# Side-chain swaps in a minibinder against SpeD

The target was SpeD from Caudoviricetes.

Target sequence: MKHVLFNLKDCLPCNCGSTLLDDEEFVKETLIEAAKIGKLEVLKVETHKFDPQGVTGFALLAESHISIHTWPEDNLARCDLFSCNPDTDYKAVINYMQGRFNSAEVKRWSCNRS

Starting binder sequence: GEMQRRLYAVGRESLLSLILLDLLEKNNIPSSDDEEPLIAVERSPAFQELEKLADRIKDFGDRGDIASAFAVYGEIRRRLKEMNQ

Predicted complex (target, then binder):
């Protein structure tokens, strides 16, 4: 089983000036689509918005998960992807999420869990 | 029941991953496909101290107290910001 941890750094606002990192519904949609891209079945998605800002979200997948925690004030998202499916395309999921939040830099780390 | 328990387990793992990511960045650990740097941070006293706070998610989840479980995330997020001083 592989566990990939990644930071989406320097997440710039969209052309409209909106802060997508603080948009709870945008984060929820992103988790659902990221799972589809990873070919992972979504069982449930849970999100929470903090005051004054910041979103935590996680998607429970069959024997897997994706999560995200955002700091709009720092243009930063901290994410992880854990999958028991050896065919999971981790790079495709990370690339999708990077594009979704307009992140200029991604740093990642991984390990095998068993 | 079972779905709810799995959700809280994912919530705890997600919080631990958040802590790891913060510590990896603070210690200037470069991106790597090698697992050794990540495992080393997991064994650090700094991670183990914050891990104790994450264990509280399990207690609130067992009681069905979702709001308190998310408050643990808020406390961790605040502590991580303070440690950046």
């Amino acid at each position: 089983m592989k566990h990939v941890l990644f930071n989406l750094k320097d997440c710039l606002p969209c052309n409209c000036g909106s802060t997508l990192l603080d948009d709870e519904e945008f984060v929820k949609e992103t988790l659902i689509e990221a799972a589809k891209i990873g070919k992972l079945e979504v069982l449930k998605v849970e999100t929470h918005k903090f005051d004054p800002q910041g979103v935590t979200g996680f998607a429970l997948l069959a024997e897997s998960h994706i999560s995200i925690h955002t700091w709009p004030e720092d243009n930063l998202a901290r994410c992880d992807l854990f999958s028991c499916n050896p065919d999971t395309d981790y790079k495709a999921v990370i690339n999708y999420m990077q594009g979704r939040f307009n992140s200029a830099e991604v740093k990642r780390w991984s390990c095998n869990r068993s | 029941g079972e779905m709810q328990r799995r959700l809280y387990a994912v919530g705890r793992e997600s919080l631990l991953s958040l802590i790891l990511l913060d510590l990896l960045e603070k210690n200037n650990i470069p991106s790597s496909d090698d697992e050794e740097p990540l495992i080393a941070v997991e064994r650090s006293p700094a991670f183990q101290e914050l891990e104790k706070l994450a264990d509280r998610i399990k207690d609130f989840g067992d009681r069905g107290d979702i709001a308190s479980a998310f408050a643990v995330y808020g406390e961790i997020r605040r502590r991580l910001k303070e440690m950046n001083q």

All structures and binding effects here were predicted by a model, so experiments might show something different.

## Round 1: Leu21→Ala and Phe70→Met

In the binder's first helix, Leu21 nestled among target residues including Leu5, Arg78 and Trp109. Phe70, in its fourth helix, lay against the target's His48 and Phe58. The prediction for this pair: essentially no change in binding, so the starting design remained the current lead.

Ala21 only grazed its site, and Met70 kept just the target's His48. Despite its many neighbours, Leu21 apparently was not essential.

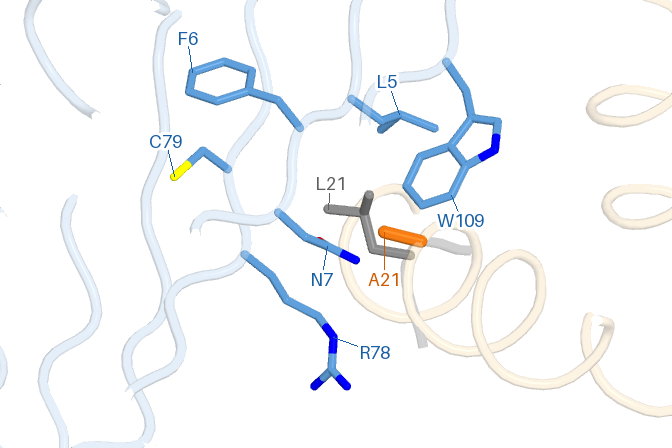
Leu21→Ala, with the old side chain gray, the new one orange, and target residues including Leu5, Arg78 and Trp109 blue. Throughout, dashed lines are the polar contacts of just the one model drawn; the text follows the consensus of the predictions, so the two can differ.

## Round 2: Tyr73→Leu and Arg77→Tyr

In helix 4, Tyr73 touched the target's Phe50, Thr56 and His69. Arg77 leaned on target Phe50 and Trp71 and hydrogen-bonded to the backbone of Thr70. Introducing both swaps was predicted to weaken binding, and they were dropped.

Leu73 reached only target Phe50, while Tyr77 kept target Trp71 and bonded to Glu73 instead of Thr70. Either the smaller surface at position 73 or the lost backbone bond could have been responsible.

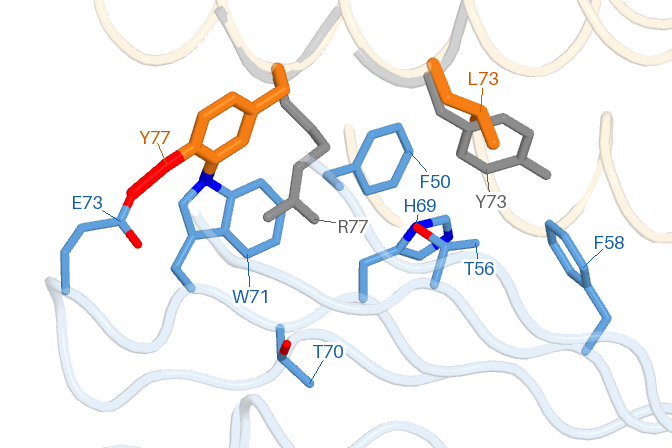
Tyr73→Leu and Arg77→Tyr beside target Phe50, Thr70, Trp71 and Glu73.

## Round 3: Leu15→Arg and Glu35→Asn

Leu15 in helix 1 brushed the target's His69. Glu35 in helix 2 touched target Cys111 and bonded to the backbone of Asn112. In a word, predicted binding was worse, and the lead stood.

Asn35 preserved both interactions, whereas Arg15 found no lasting partner. This hinted that an unpaired charge suited position 15 poorly, though the swaps were not tested separately.

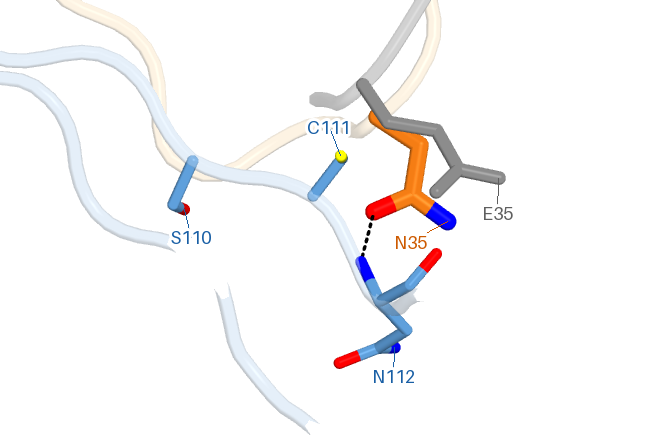
Glu35→Asn near target Ser110, Cys111 and Asn112.

## Round 4: Leu21→Trp and Glu42→Ile

Leu21 occupied its site by the target's Leu5, Cys79 and Trp109, and Glu42 in helix 2 formed a salt bridge with target Arg113. With both swaps in place, the binder was predicted to underperform the current lead, which was kept.

Trp21 traded target Cys79 for Lys107, and Ile42 merely skimmed target Cys111. The bulky ring may have fitted awkwardly, or the missing charge pair may have mattered more.

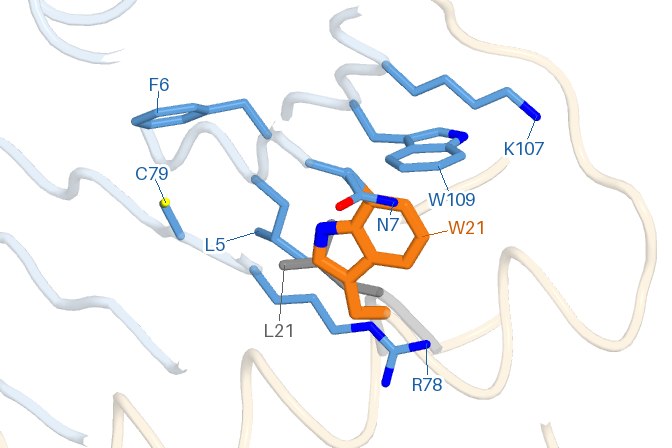
Leu21→Trp among target Leu5, Cys79, Lys107 and Trp109.

## Round 5: Val10→Leu and Arg77→Leu

Val10 in helix 1 rested on the target's Phe58 and His65, while Arg77 bonded to the backbone of target Thr70. The computed result: a worse binder, which was set aside.

Leu10 added target Leu60. Leu77 still touched target Phe50 and Trp71, but its hydrocarbon side chain could not hydrogen-bond. The same bond had vanished in round 2, making its loss a plausible cause.

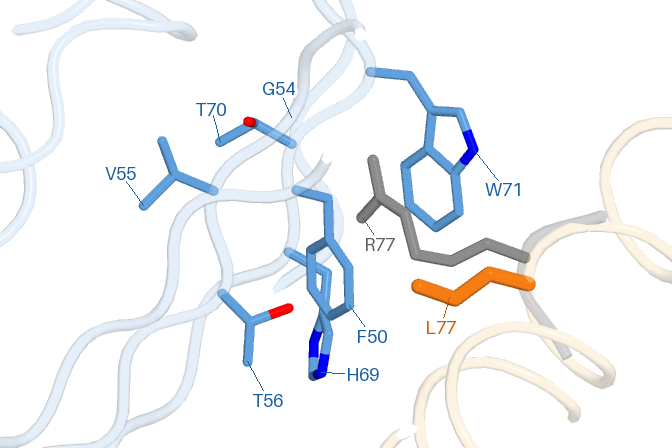
Arg77→Leu beside target Phe50, Thr70 and Trp71.

## Round 6: Leu7→Phe and Glu35→Thr

Leu7 in helix 1 lay across the target's Lys44, Glu46 and Phe58, and Glu35 met target Cys111 and Asn112. With these swaps introduced, binding was expected to stay about the same, and the lead was unchanged.

Phe7 retained target Glu46 and Phe58, and Thr35 reproduced the glutamate's contacts. Position 35 therefore seemed not to need a negative charge.

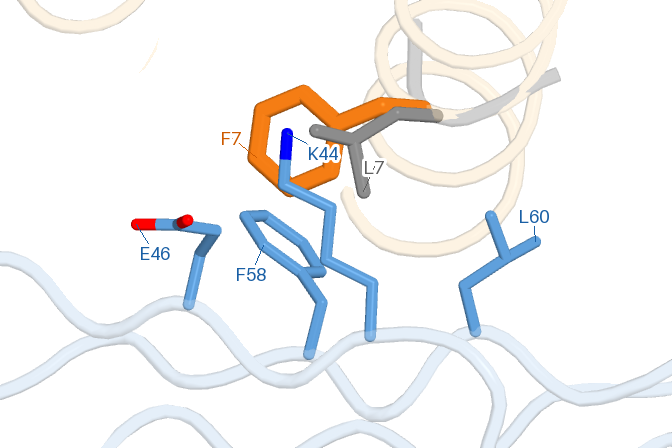
Leu7→Phe near target Lys44, Glu46 and Phe58.

## Round 7: Arg6→Asp and Ser17→Glu

In helix 1, Arg6 touched the target's Leu60 and bonded to the backbone of Leu61, while Ser17 hydrogen-bonded to target His3 and Asp80. The one-word summary of the prediction was neutral, and neither swap was kept.

Asp6 scarcely reached the target. Glu17 lay against target His3, Leu5 and Asp80 without the serine's bonds. Those bonds may have been dispensable, or offset by new ones from the binder's loop to target Ser110.

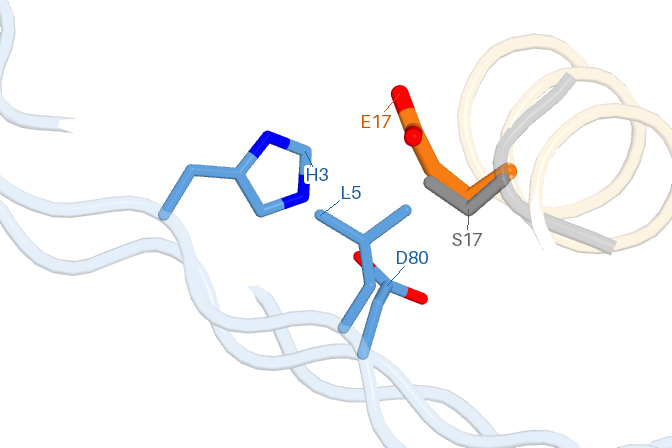
Ser17→Glu with target His3, Leu5 and Asp80.

## Round 8: Ser14→Ala and Leu38→Val

Ser14 in helix 1 hydrogen-bonded to the target's Ser67 and His69. Leu38 in helix 2 covered target Leu5 and Trp109 through Cys111. Carrying both swaps, the binder roughly matched the current lead in predicted binding and did not replace it.

Ala14 kept a backbone bond to target His69 and gained Phe58, while Val38 reached only target Cys111. Both positions seemed to tolerate trimming, perhaps helped by a new salt bridge between binder Glu13 and target Arg113.

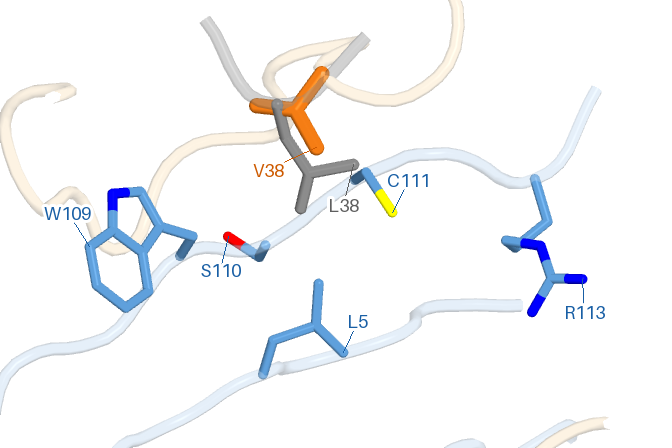
Leu38→Val beside target Leu5, Trp109 and Cys111.

## Round 9: Val10→Leu and Glu25→Tyr

Val10 touched the target's Phe58 and His65. Further along helix 1, Glu25 formed salt bridges with target Lys9 and Lys107 and a hydrogen bond with Asn7. The modelled outcome: a weaker binder, so the lead stayed.

Leu10 again reached target Leu60, but Tyr25 made only glancing contacts. An acid probably suited the two lysines better than a neutral ring did, although Leu10 could have shared the blame.

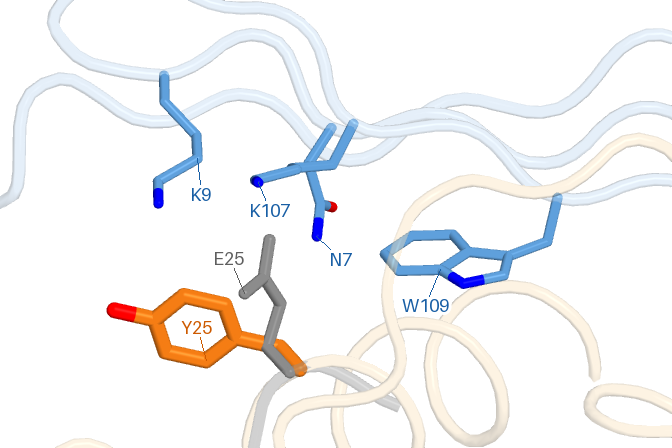
Glu25→Tyr near target Asn7, Lys9 and Lys107.

## Round 10: Ser17→Leu and Gly74→Met

Ser17 bonded to the target's His3 and Asp80, and Gly74 in helix 4 just reached target Phe50. Putting these swaps into the binder was predicted to weaken binding, and both were discarded.

Leu17 touched target Leu5 and Asp80, and Met74 made no consistent contact. Lost hydrogen bonds had been tolerated with Glu17, so likelier causes were a greasy group beside the target's acid or added bulk at position 74.

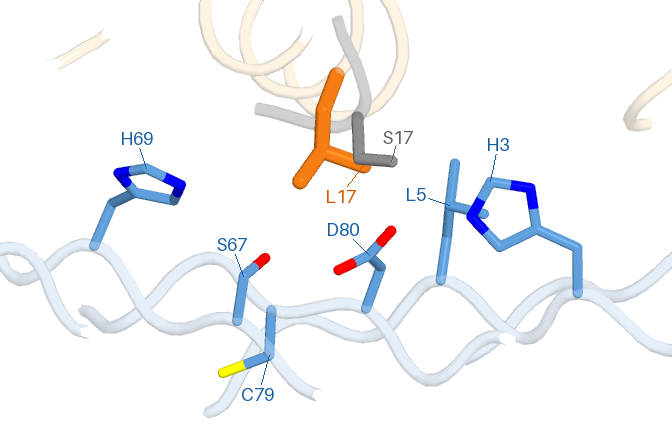
Ser17→Leu beside target His3, Leu5 and Asp80.

## Round 11: Leu20→Pro and Ser31→Glu

Leu20 in helix 1 rested on the target's Leu5. Ser31, in the following loop, bonded to the backbone of target Arg108. Put briefly, predicted binding was far worse, and the lead held.

Pro20 hardly met target Leu5, while Glu31 touched target Trp109 and bonded to Ser110. Binder Ser17 and Leu21 also lost contacts. Proline lacks the backbone NH that helical hydrogen bonding requires, so distortion of helix 1 was the likely problem.

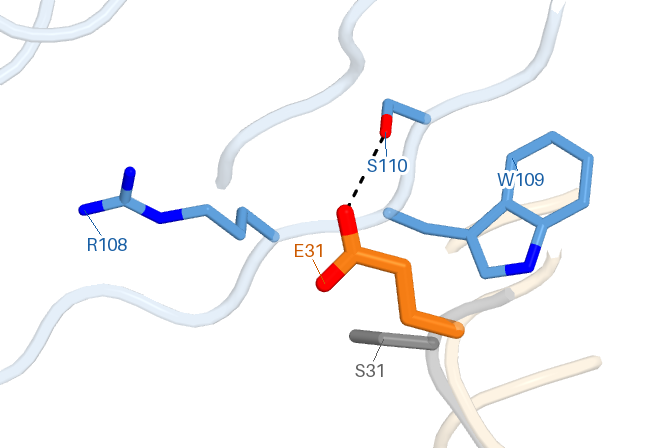
Ser31→Glu near target Arg108, Trp109 and Ser110, with the old binder laid onto the new pose.

## Round 12: Ser14→Pro and Val41→Ala

Ser14 bonded to the target's Ser67 and His69, whereas Val41 in helix 2 had no regular target partner. With this pair in place, the binder was predicted to be about level with the current lead, which was retained.

Pro14 gave up the bonds but settled against target Phe58, His65 and Ser67, and Ala41 remained unengaged. The new packing may have compensated for the proline's usual cost in a helix.

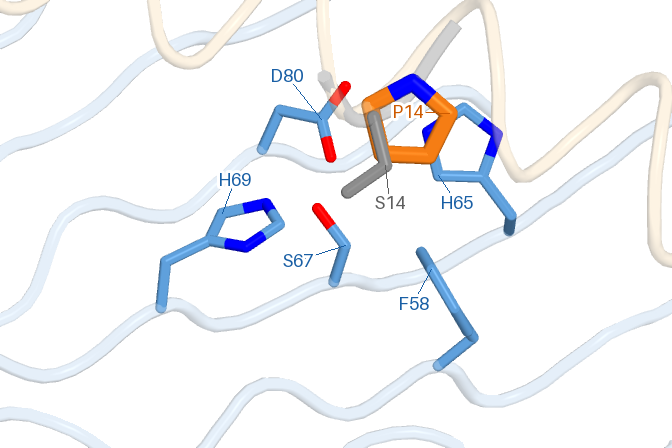
Ser14→Pro among target Phe58, His65, Ser67 and His69.

## Round 13: Ile29→Val and Phe70→Tyr

Loop residue Ile29 bonded through its backbone to the target's Trp109, and Phe70 touched target His48 and Phe58. The forecast: no real change in binding, and so no change of lead.

Val29 kept the bond, which did not involve the side chain. Tyr70 held target His48 but not Phe58, which binder Tyr73 now touched. As with Met70, that neighbour may have covered the loss.

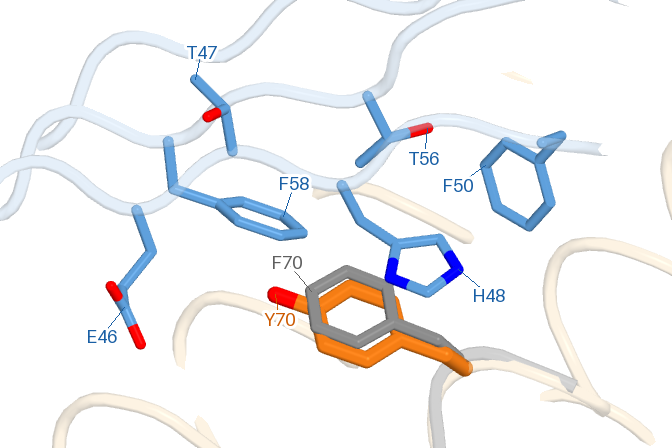
Phe70→Tyr beside target His48, Phe50 and Phe58.

## Round 14: Asp22→Asn and Ser31→Trp

Asp22 in helix 1 formed a salt bridge with the target's Arg78, and Ser31 bonded to the backbone of target Arg108. Introducing the pair was predicted to improve binding, and this design became the current lead.

Asn22 hydrogen-bonded to target Arg78, which now formed a salt bridge with binder Glu25. Trp31 lost the backbone bond but lay against target Arg108. Either the rearranged polar network or the broad ring beside an arginine could have supplied the gain.

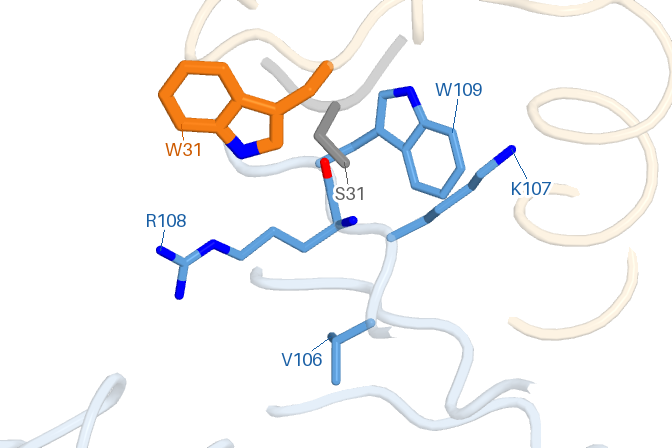
Ser31→Trp near target Lys107, Arg108 and Trp109.

## Round 15: Leu7→Tyr and Ser32→Asp

Leu7 touched the target's Lys44, Glu46 and Phe58. In the new lead, loop residue Ser32 shared a backbone-to-backbone hydrogen bond with target Ser110. In short, the modelled binding was much worse, and both swaps were rejected.

Tyr7 kept the leucine's partners, but Asp32 lost the bond and only skirted the target strand. Since a ring at position 7 had been tolerated in round 6, disturbed loop pairing seemed the likelier cause.

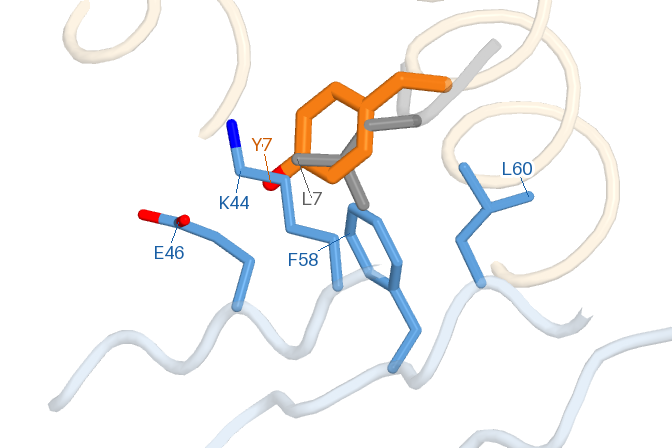
Leu7→Tyr with target Lys44, Glu46 and Phe58.

## Round 16: Ser32→Met and Arg77→Leu

Ser32 paired with the backbone of the target's Ser110, and Arg77 now bonded to target Thr56 as well as Thr70. With these swaps, the binder was predicted to fall far below the current lead, which stood.

Met32 lost the pairing, as Asp32 had, and Leu77 kept only its packing against target Phe50 and Trp71. Both losses may have counted. The small serine possibly allowed a loop shape that neither replacement favored.

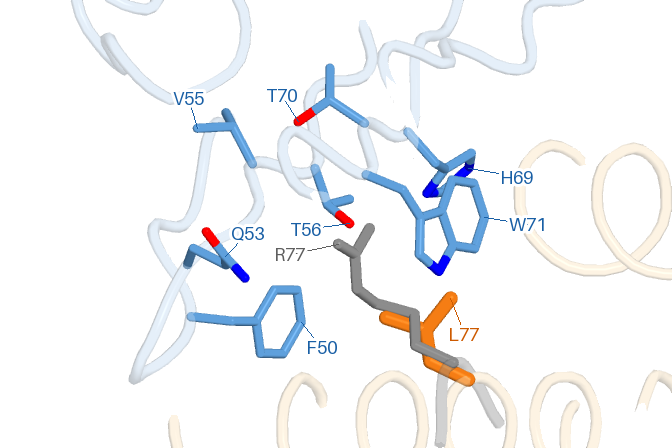
Arg77→Leu near target Phe50, Thr56, Thr70 and Trp71.

## Round 17: Leu15→Phe and Trp31→Glu

Leu15 made only slight contact with the target's His69, and Trp31 leaned on target Arg108. The prediction: a better binder, which became the current lead with Asn22 carried along.

Phe15 pressed against target Thr56 and His69, probably filling space the leucine had left. Glu31 lay along target Lys107 and Arg108 and bonded to the latter's backbone. These basic neighbours plausibly suited an acid, although no salt bridge with it appeared.

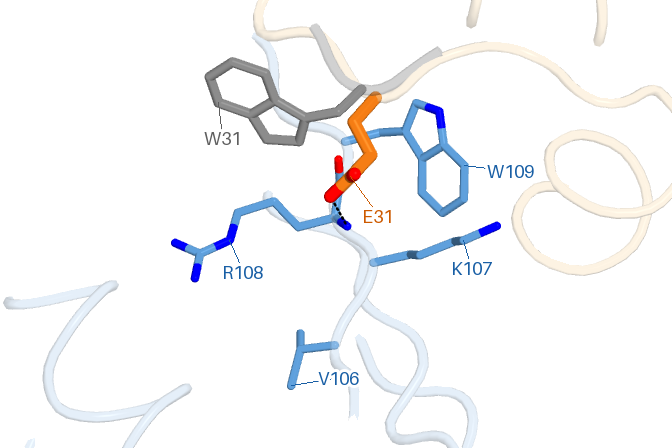
Trp31→Glu beside target Lys107, Arg108 and Trp109.

## Round 18: Val10→Thr and Phe15→Leu

Val10 sat among the target's Phe58, Leu60 and His65, and Phe15 covered target Thr56 and His69. Making both swaps was expected to weaken binding, so neither was adopted.

Thr10 lost target Phe58, and Leu15 went back to brushing target His69. This was consistent with a useful ring at position 15, but placing a hydroxyl in the largely nonpolar site at position 10 could also have hurt.

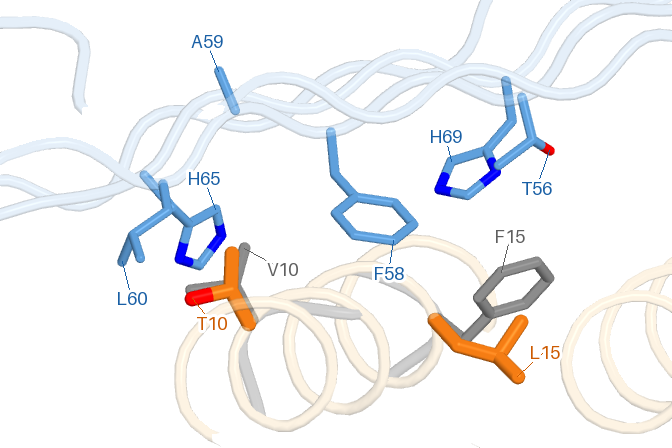
Val10→Thr and Phe15→Leu among target Thr56, Phe58, Leu60, His65 and His69.

## Round 19: Leu21→Ile and Glu31→Gln

Leu21 touched the target's Leu5, Phe6, Arg78, Cys79 and Trp109, while Glu31 met target Lys107 and Arg108. With both swaps in place, the binder approximately matched the current lead in predicted binding and did not displace it.

Ile21 lost target Phe6 and Trp109, and Gln31 kept all the glutamate's contacts. Shape and hydrogen bonding at position 31 thus seemed more important than charge.

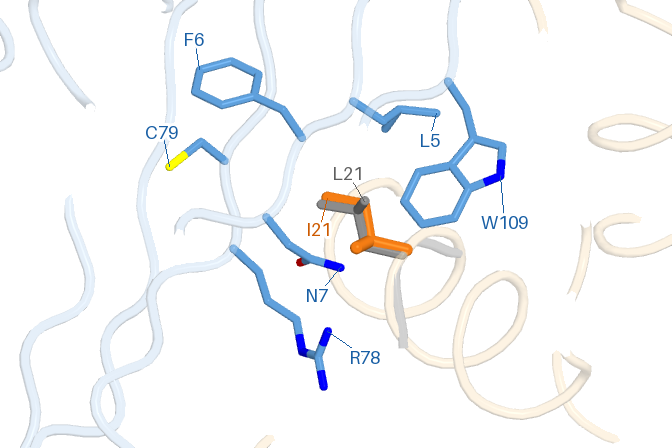
Leu21→Ile near target Leu5, Phe6, Arg78, Cys79 and Trp109.

## The final design

The best design came from round 17. It differed from the start by Leu15→Phe, Asp22→Asn and Ser31→Glu, and was predicted to bind far better, with a confidently modelled interface.

Final binder sequence: GEMQRRLYAVGRESFLSLILLNLLEKNNIPESDDEEPLIAVERSPAFQELEKLADRIKDFGDRGDIASAFAVYGEIRRRLKEMNQ

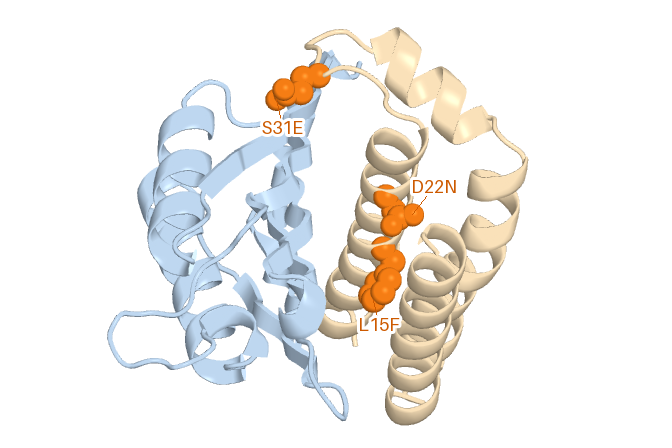
The whole final complex, with the target pale blue, the binder pale orange and the side chains that differ from the start as orange spheres.

## What the predictions favored against SpeD

Because swaps came in pairs, preferences at single positions remained inferences. The predictions favored an intact first helix lying across the target's strands, with nonpolar Val10 by target Phe58 and Leu60, and aromatic Phe15 against target Thr56 and His69. Further along, they favored neutral, polar Asn22 beside target Arg78 and acidic Glu25 among the target's Lys9, Arg78 and Lys107.

In the binder's loop, they favored glutamate or glutamine at position 31, bonded to the backbone of target Arg108, and a small serine at 32, whose backbone paired with target Ser110. In helix 4, they favored Arg77, which combined packing on the target's aromatic rings with hydrogen bonds, alongside aromatic Tyr73.

Binder positions 6, 7, 14, 21, 35, 38 and 70 each accepted at least one substitute with little predicted effect. The changes most worth avoiding were proline at position 20 and replacement of Ser32, which accompanied the largest predicted losses. Predicted binding also fell in every design that replaced Val10, Glu25, Glu42, Tyr73 or Arg77, and in those carrying Arg15, Trp21, or Leu17 with Met74.